User: What surface of the Rhizobium meliloti DUF4142 domain-containing protein does this nanobody cover?

Target: MDEKHAAELEKLRNAQGEQFDAAYVQAQLAAHQEALKLLQTYAQGGDSEPLKAHAAKTAPVVQGHLEHAQKLSGG

Starting nanobody: QVQLQESGGGLVEAGGSLRLSCLGSGLVSSIVVRGWFRQAPGKEREFVASIIIITGNTNYADSVKGRFTISRDNAKNTVYLQMSSLKPEDTAVYYCAGALDSGRTVWGQGTQVTVSS

Modelled complex:
Amino acid sequence: MDEKHAAELEKLRNAQGEQFDAAYVQAQLAAHQEALKLLQTYAQGGDSEPLKAHAAKTAPVVQGHLEHAQKLSGG
Amino acid sequence: QVQLQESGGGLVEAGGSLRLSCLGSGLVSSIVVRGWFRQAPGKEREFVASIIIITGNTNYADSVKGRFTISRDNAKNTVYLQMSSLKPEDTAVYYCAGALDSGRTVWGQGTQVTVSS
Repeated sequence: MDEKHAAELEKLRNAQGEQFDAAYVQAQLAAHQEALKLLQTYAQGGDSEPLKAHAAKTAPVVQGHLEHAQKLSGG
Repeated sequence: QVQLQESGGGLVEAGGSLRLSCLGSGLVSSIVVRGWFRQAPGKEREFVASIIIITGNTNYADSVKGRFTISRDNAKNTVYLQMSSLKPEDTAVYYCAGALDSGRTVWGQGTQVTVSS
């Protein structure tokens, strides 16, 4: 998850009660966790070097932002 | 199965603009990176641009930076390539691509872009 998506999740936690949806936030976190897993897999074994390189470059950034967002939501 | 279909190619004058579309169908949720490649006559297929679907993060070949923009519409399962300031050397068949969780890349059939001088 990049910095923009981490910030988006934080904004959802600040929304008014009827706009806030814990299930929506958990679904977004789960979707980003799954996407990270796929990016890492393609970065290791993908058959297109430019797409593999893009996945490899982006995966650690997503991982760092996801870990940060998870700590904020759990805290 | 995942299928990709390009559209929007054609003949355009140098300096002009063209927008390519890549519609995905089938199990498109398994695609994490989508991109555009091109192949000019007598040359190898080369990378143009790519986008990480979940984040929107983009990457470009140096030859197209500042002139081409890749974007996505996840609701329509479509990726776009907006091409501006086109040059005769941009003439090629343009292919869209998707990186699958298996490590394979799926390719479209290609769309011809011809830039007249």

Model: It covers a mostly helical patch, including target Leu38, Leu39, Tyr42, Leu51 and His54, plus the loop around target Asp47. Numbering is sequential along each chain, not an antibody scheme. All structures and outcomes here are computed rather than measured, so real binding may differ.

User: Describe the change in predicted affinity from V32A+G103H.

Model: Predicted affinity rises, making this the current lead. In CDR1, the smaller Ala32 still rests against target Leu38 and Leu39. In CDR3, His103 keeps the backbone hydrogen bond to target Asp47 and adds contact with target Gly45. Covering that loop may help, though either edit could be responsible.

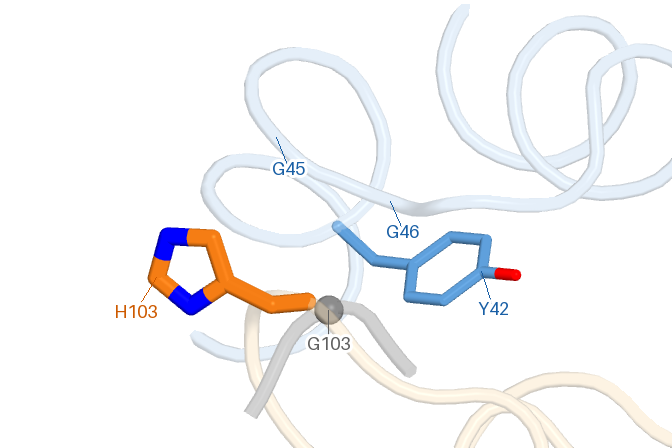
G103H beside target Tyr42, Gly45 and Gly46, with the old residue gray, the new orange and the target blue. These views use one predicted model apiece and draw its polar contacts as dashes; only those that persist from model to model count as bonds in the text.

User: What's the verdict on S30T+I52L+T55V?

Model: Unfavourable, with much weaker predicted binding. In CDR2, Leu52 keeps target Leu39 and Thr58 but loses target His54, while Val55 trades faint contacts for target His32. CDR1 position 30 stops grazing target Leu38. Isoleucine's branching may fit position 52 better.

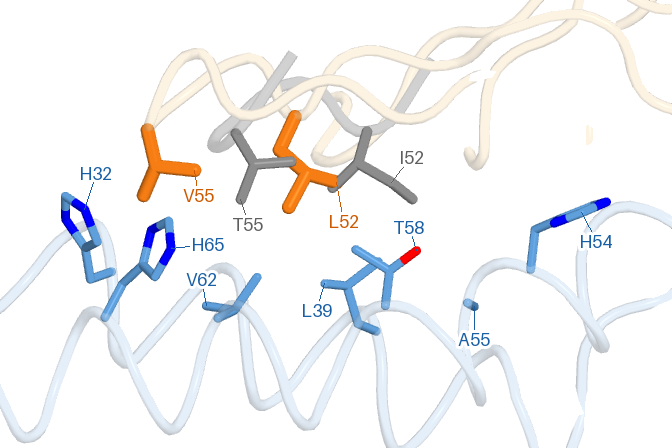
I52L+T55V near target His32, Leu39, His54 and Thr58.

User: Claim: A32Y+N59L and the current lead bind about equally. True or false?

Model: True, as predicted, so the lead stays. Binder Tyr32 gives up target Leu39 but reaches target Ala35 and hydrogen-bonds to target Glu34. In CDR2, Leu59 still meets target His54 but cannot make asparagine's hydrogen bond to target Lys57. Gains and losses may cancel.

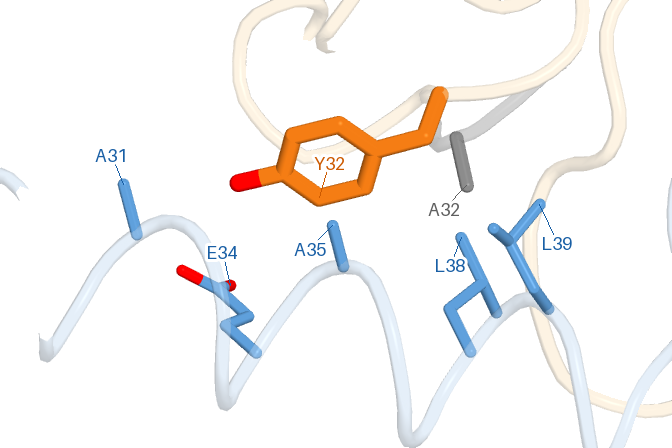
A32Y near target Glu34, Ala35, Leu38 and Leu39.

User: Would the nanobody bind better or worse after S50R+T58S?

Model: Far worse, by prediction. In the lead's CDR2, Ser50 hydrogen-bonds to target His54, which binder Thr58 only brushes. The variant cannot be placed reliably; arginine may be too long for serine's space.

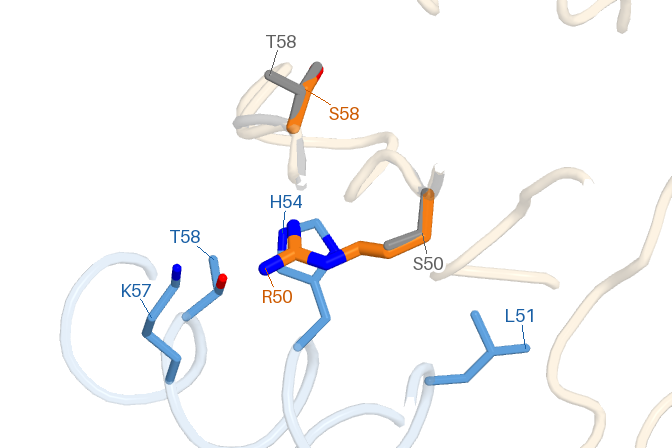
S50R+T58S laid onto the lead's pose, near target Leu51, His54 and Lys57.

User: Assess whether I54H+N57S+A99S damages binding.

Model: It doesn't; predicted binding improves, and this becomes the current lead. In CDR2, Asn57 hardly reaches target His54, whereas Ser57 makes backbone and side-chain hydrogen bonds with it. The binder's own His54 keeps target His32 and Ala35 but drops target Ala31. In CDR3, Ser99 meets target Tyr42 as alanine does. The new bonds plausibly help, but no edit is isolated.

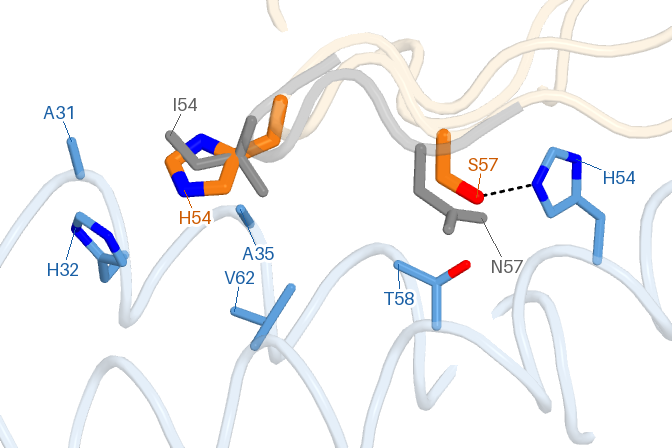
I54H+N57S near target His32, Ala35 and His54.

User: Would I51T+S99T make a stronger or weaker candidate?

Model: Much weaker, the prediction suggests. CDR2 position 51 skims target His54 either way. Binder Thr99 touches target Leu51 as well as Tyr42, but binder Val33 loses target Ala55, and binder Ser57 loses its backbone bond to target His54. Either edit might shift how the nanobody sits.

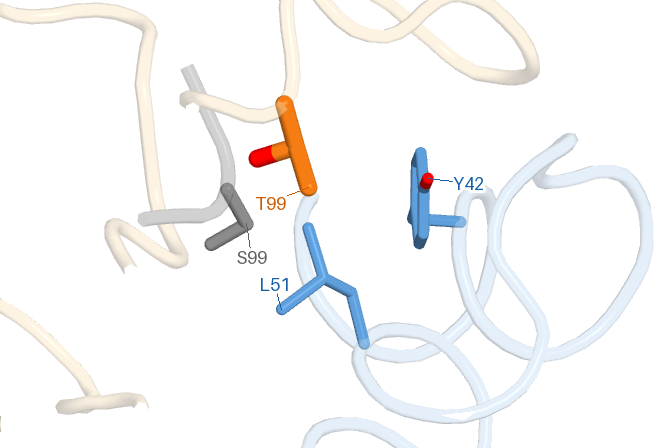
S99T beside target Tyr42 and Leu51.

User: How does predicted affinity change with S29W+I51L+T105S?

Model: Predicted affinity falls sharply, and no dependable arrangement emerges. Binder Ser29 and Ile51 make only marginal contact in the lead, while CDR3's Thr105 hydrogen-bonds to target Tyr42 and Asp47. Serine keeps the hydroxyl, so those contacts alone don't explain the drop.

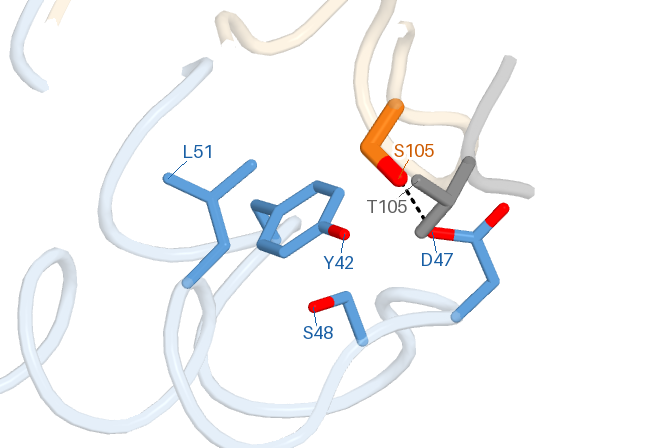
T105S near target Tyr42, Asp47 and Ser48.

User: What's the verdict on S99L+S102E?

Model: Unfavourable, with far weaker binding expected. In the lead's CDR3, Ser99 lies against target Tyr42, while Ser102 touches target Thr41 and shares a backbone hydrogen bond with target Gly46. The variant's placement is uncertain, but either larger side chain could crowd this region.

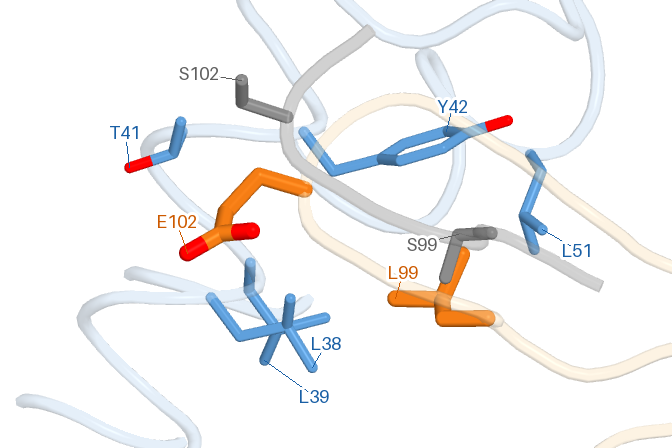
S99L+S102E near target Leu38, Thr41, Tyr42 and Leu51.

User: True or false: S50H+T55L binds about as well as the current lead.

Model: False; it is predicted to bind far worse, with no trustworthy pose. Binder Thr55 only grazes target Thr58 and Val62, whereas binder Ser50 hydrogen-bonds to target His54. Histidine, like arginine, may be too bulky at position 50.

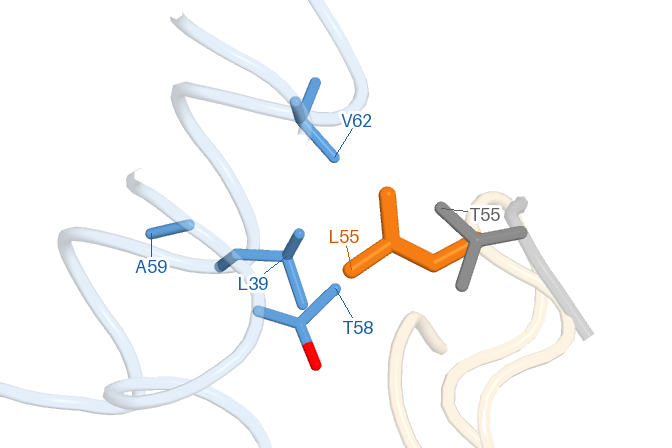
T55L laid onto the lead's pose, near target Thr58, Ala59 and Val62.

User: Is binding better or worse after D101P+H103R?

Model: Better, by prediction, and this step gives the new current lead. In CDR3, Pro101 settles against target Leu38, where Asp101 merely skims target Tyr42. Binder Arg103 keeps target Gly45 and the backbone bond to target Asp47, and extends to target Thr41 and Gly46, both of which binder Ser102 relinquishes. A nonpolar ring beside leucine and a longer reach along the loop could each contribute.

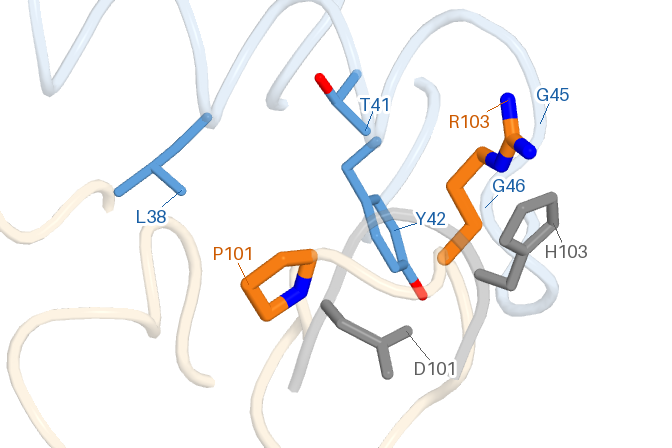
D101P+H103R near target Leu38, Thr41, Gly45 and Gly46.

User: Assess whether S99I+P101A harms binding.

Model: It does; modelled binding suffers badly. Binder Ile99 adds target Leu51 to its Tyr42 contact, but binder Ala101 scarcely reaches target Leu38. In CDR1, Ala32 loses target Leu39, and Val33 loses target Leu51 and Ala55. Bulk at position 99 may push CDR1 away.

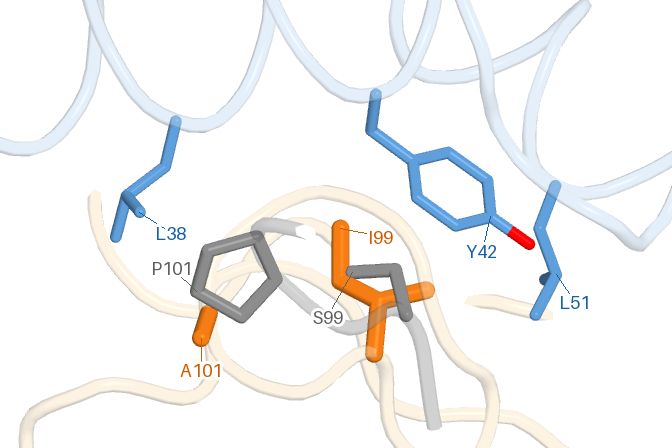
S99I+P101A near target Leu38, Tyr42 and Leu51.

User: Is S29R+S99N a stronger or weaker candidate?

Model: Weaker, according to the prediction. In CDR1, Arg29 replaces a faint touch on target Leu38 with a salt bridge to target Glu34. Binder Asn99 stays against target Tyr42, and binder His54 gains a hydrogen bond to target His32. These gains leave the decline unexplained.

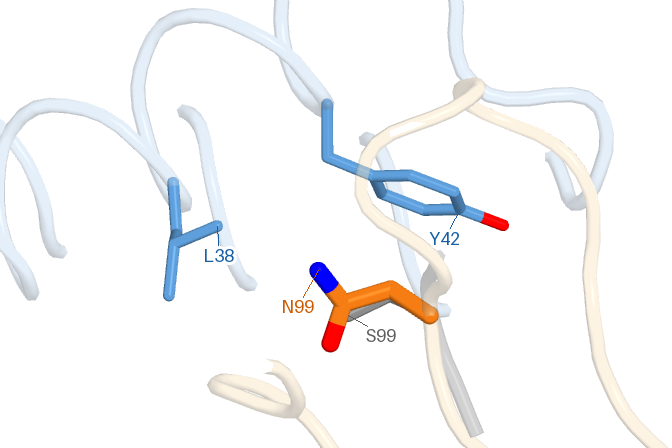
S99N beside target Leu38 and Tyr42.

User: Describe what A32V+P101D+R103G does to affinity.

Model: Predicted affinity falls with these starting residues restored. Binder Val32 keeps both target leucines, but binder Asp101 only brushes target Leu38 and Thr41. Binder Gly103 retains just the backbone bond to target Asp47, and binder His54 loses target Ala31, His32 and Val62. Reduced packing is a likely cause.

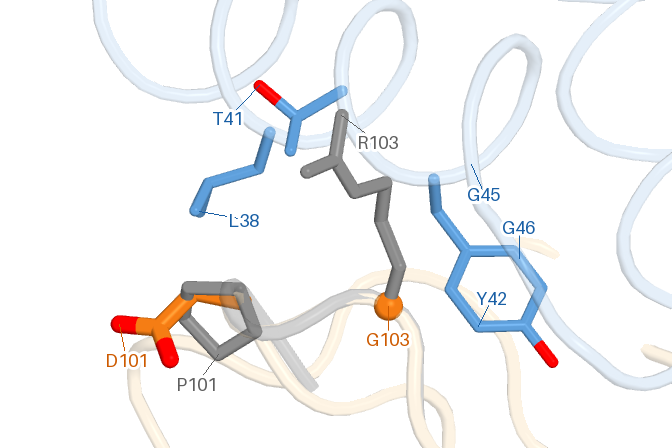
P101D+R103G near target Leu38, Thr41, Gly45 and Gly46.

User: What's the verdict on I52K+S57G+P101Y?

Model: Unfavourable: computed binding is far weaker, and the pose is unresolved. Binder Lys52 puts a charge where isoleucine meets target Leu39, His54 and Thr58. Binder Gly57 lacks the hydroxyl that bonds to target His54, and binder Tyr101 replaces the compact proline beside target Leu38. Any of these could hurt.

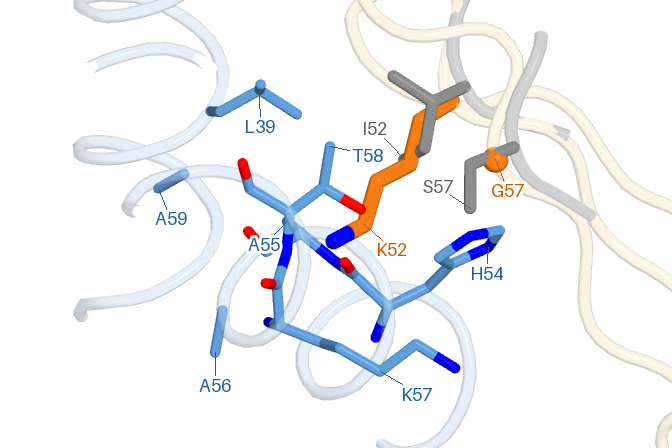
I52K+S57G laid onto the lead's pose, near target Leu39, His54 and Thr58.

User: Claim: S50R+A97T and the current lead bind about equally. True or false?

Model: False; predicted binding is far worse, without a reliable placement. Ala97 in the lead's CDR3 hardly contacts target Leu51. Replacing binder Ser50, a partner of target His54, again accompanies a large drop, suggesting limited room there.

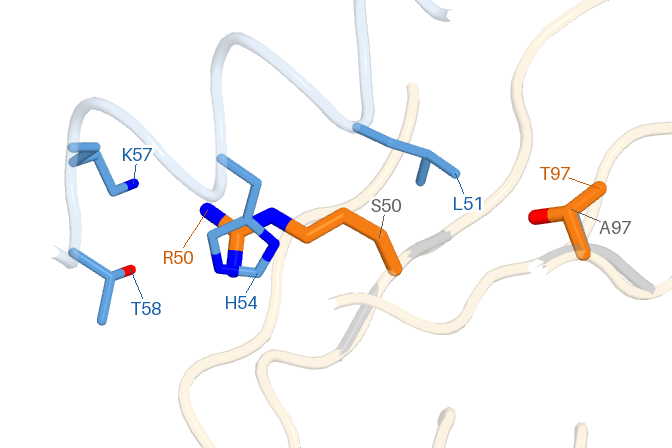
S50R+A97T laid onto the lead's pose, near target Leu51, His54 and Lys57.

User: Would binding be better or worse after S50H+S57I+N59Y?

Model: Much worse, as modelled. The lead's Ser50, Ser57 and Asn59 all engage target His54, and Asn59 also hydrogen-bonds to target Lys57. No convincing pose emerges, perhaps because larger side chains overcrowd this polar cluster.

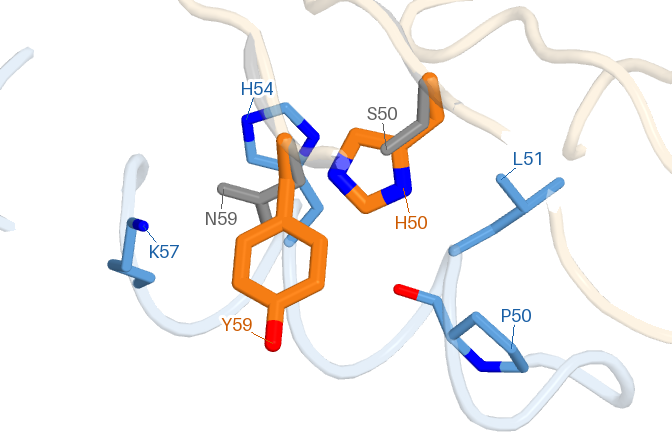
S50H+N59Y laid onto the lead's pose, near target Pro50, His54 and Lys57.

User: Which design is best overall?

Model: The current lead, carrying V32A+I54H+N57S+A99S+D101P+G103R. It is predicted to bind far better than the start, with a confidently modelled interface.

Final nanobody: QVQLQESGGGLVEAGGSLRLSCLGSGLVSSIAVRGWFRQAPGKEREFVASIIIHTGSTNYADSVKGRFTISRDNAKNTVYLQMSSLKPEDTAVYYCAGSLPSRRTVWGQGTQVTVSS

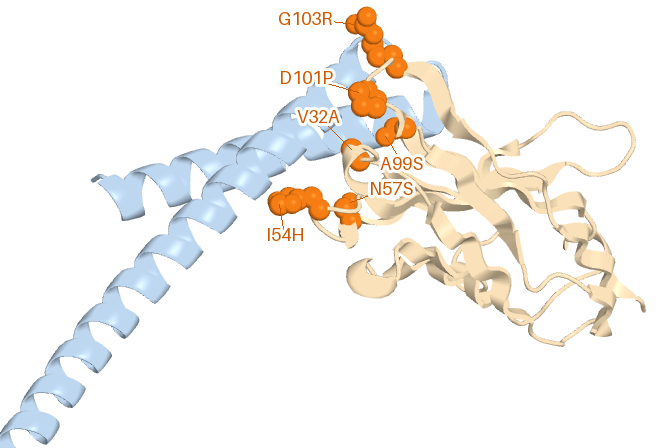
The final complex, with the target pale blue, the binder pale orange and side chains that differ from the start as orange spheres.

User: What does this target want from a binder?

Model: The predictions favor small polar side chains around target His54: binder Ser50, Ser57 and Asn59. They favor nonpolar cover nearby, with binder Ala32, Ile52 and Pro101 over target Leu38 and Leu39, and binder Val33, Phe37 and Phe47 around target Pro50 and Leu51. Binder His54 covers the area around target His32.

In CDR3, they favor a small Ser99 against target Tyr42, a long Arg103 along the target's glycine loop, and Thr105 hydrogen-bonding to target Tyr42 and Asp47.

They disfavor arginine or histidine at binder position 50, leucine or lysine at 52, and the larger replacements tried at 99, even when those add contacts. Because every step combines edits, these preferences for individual positions remain inferences.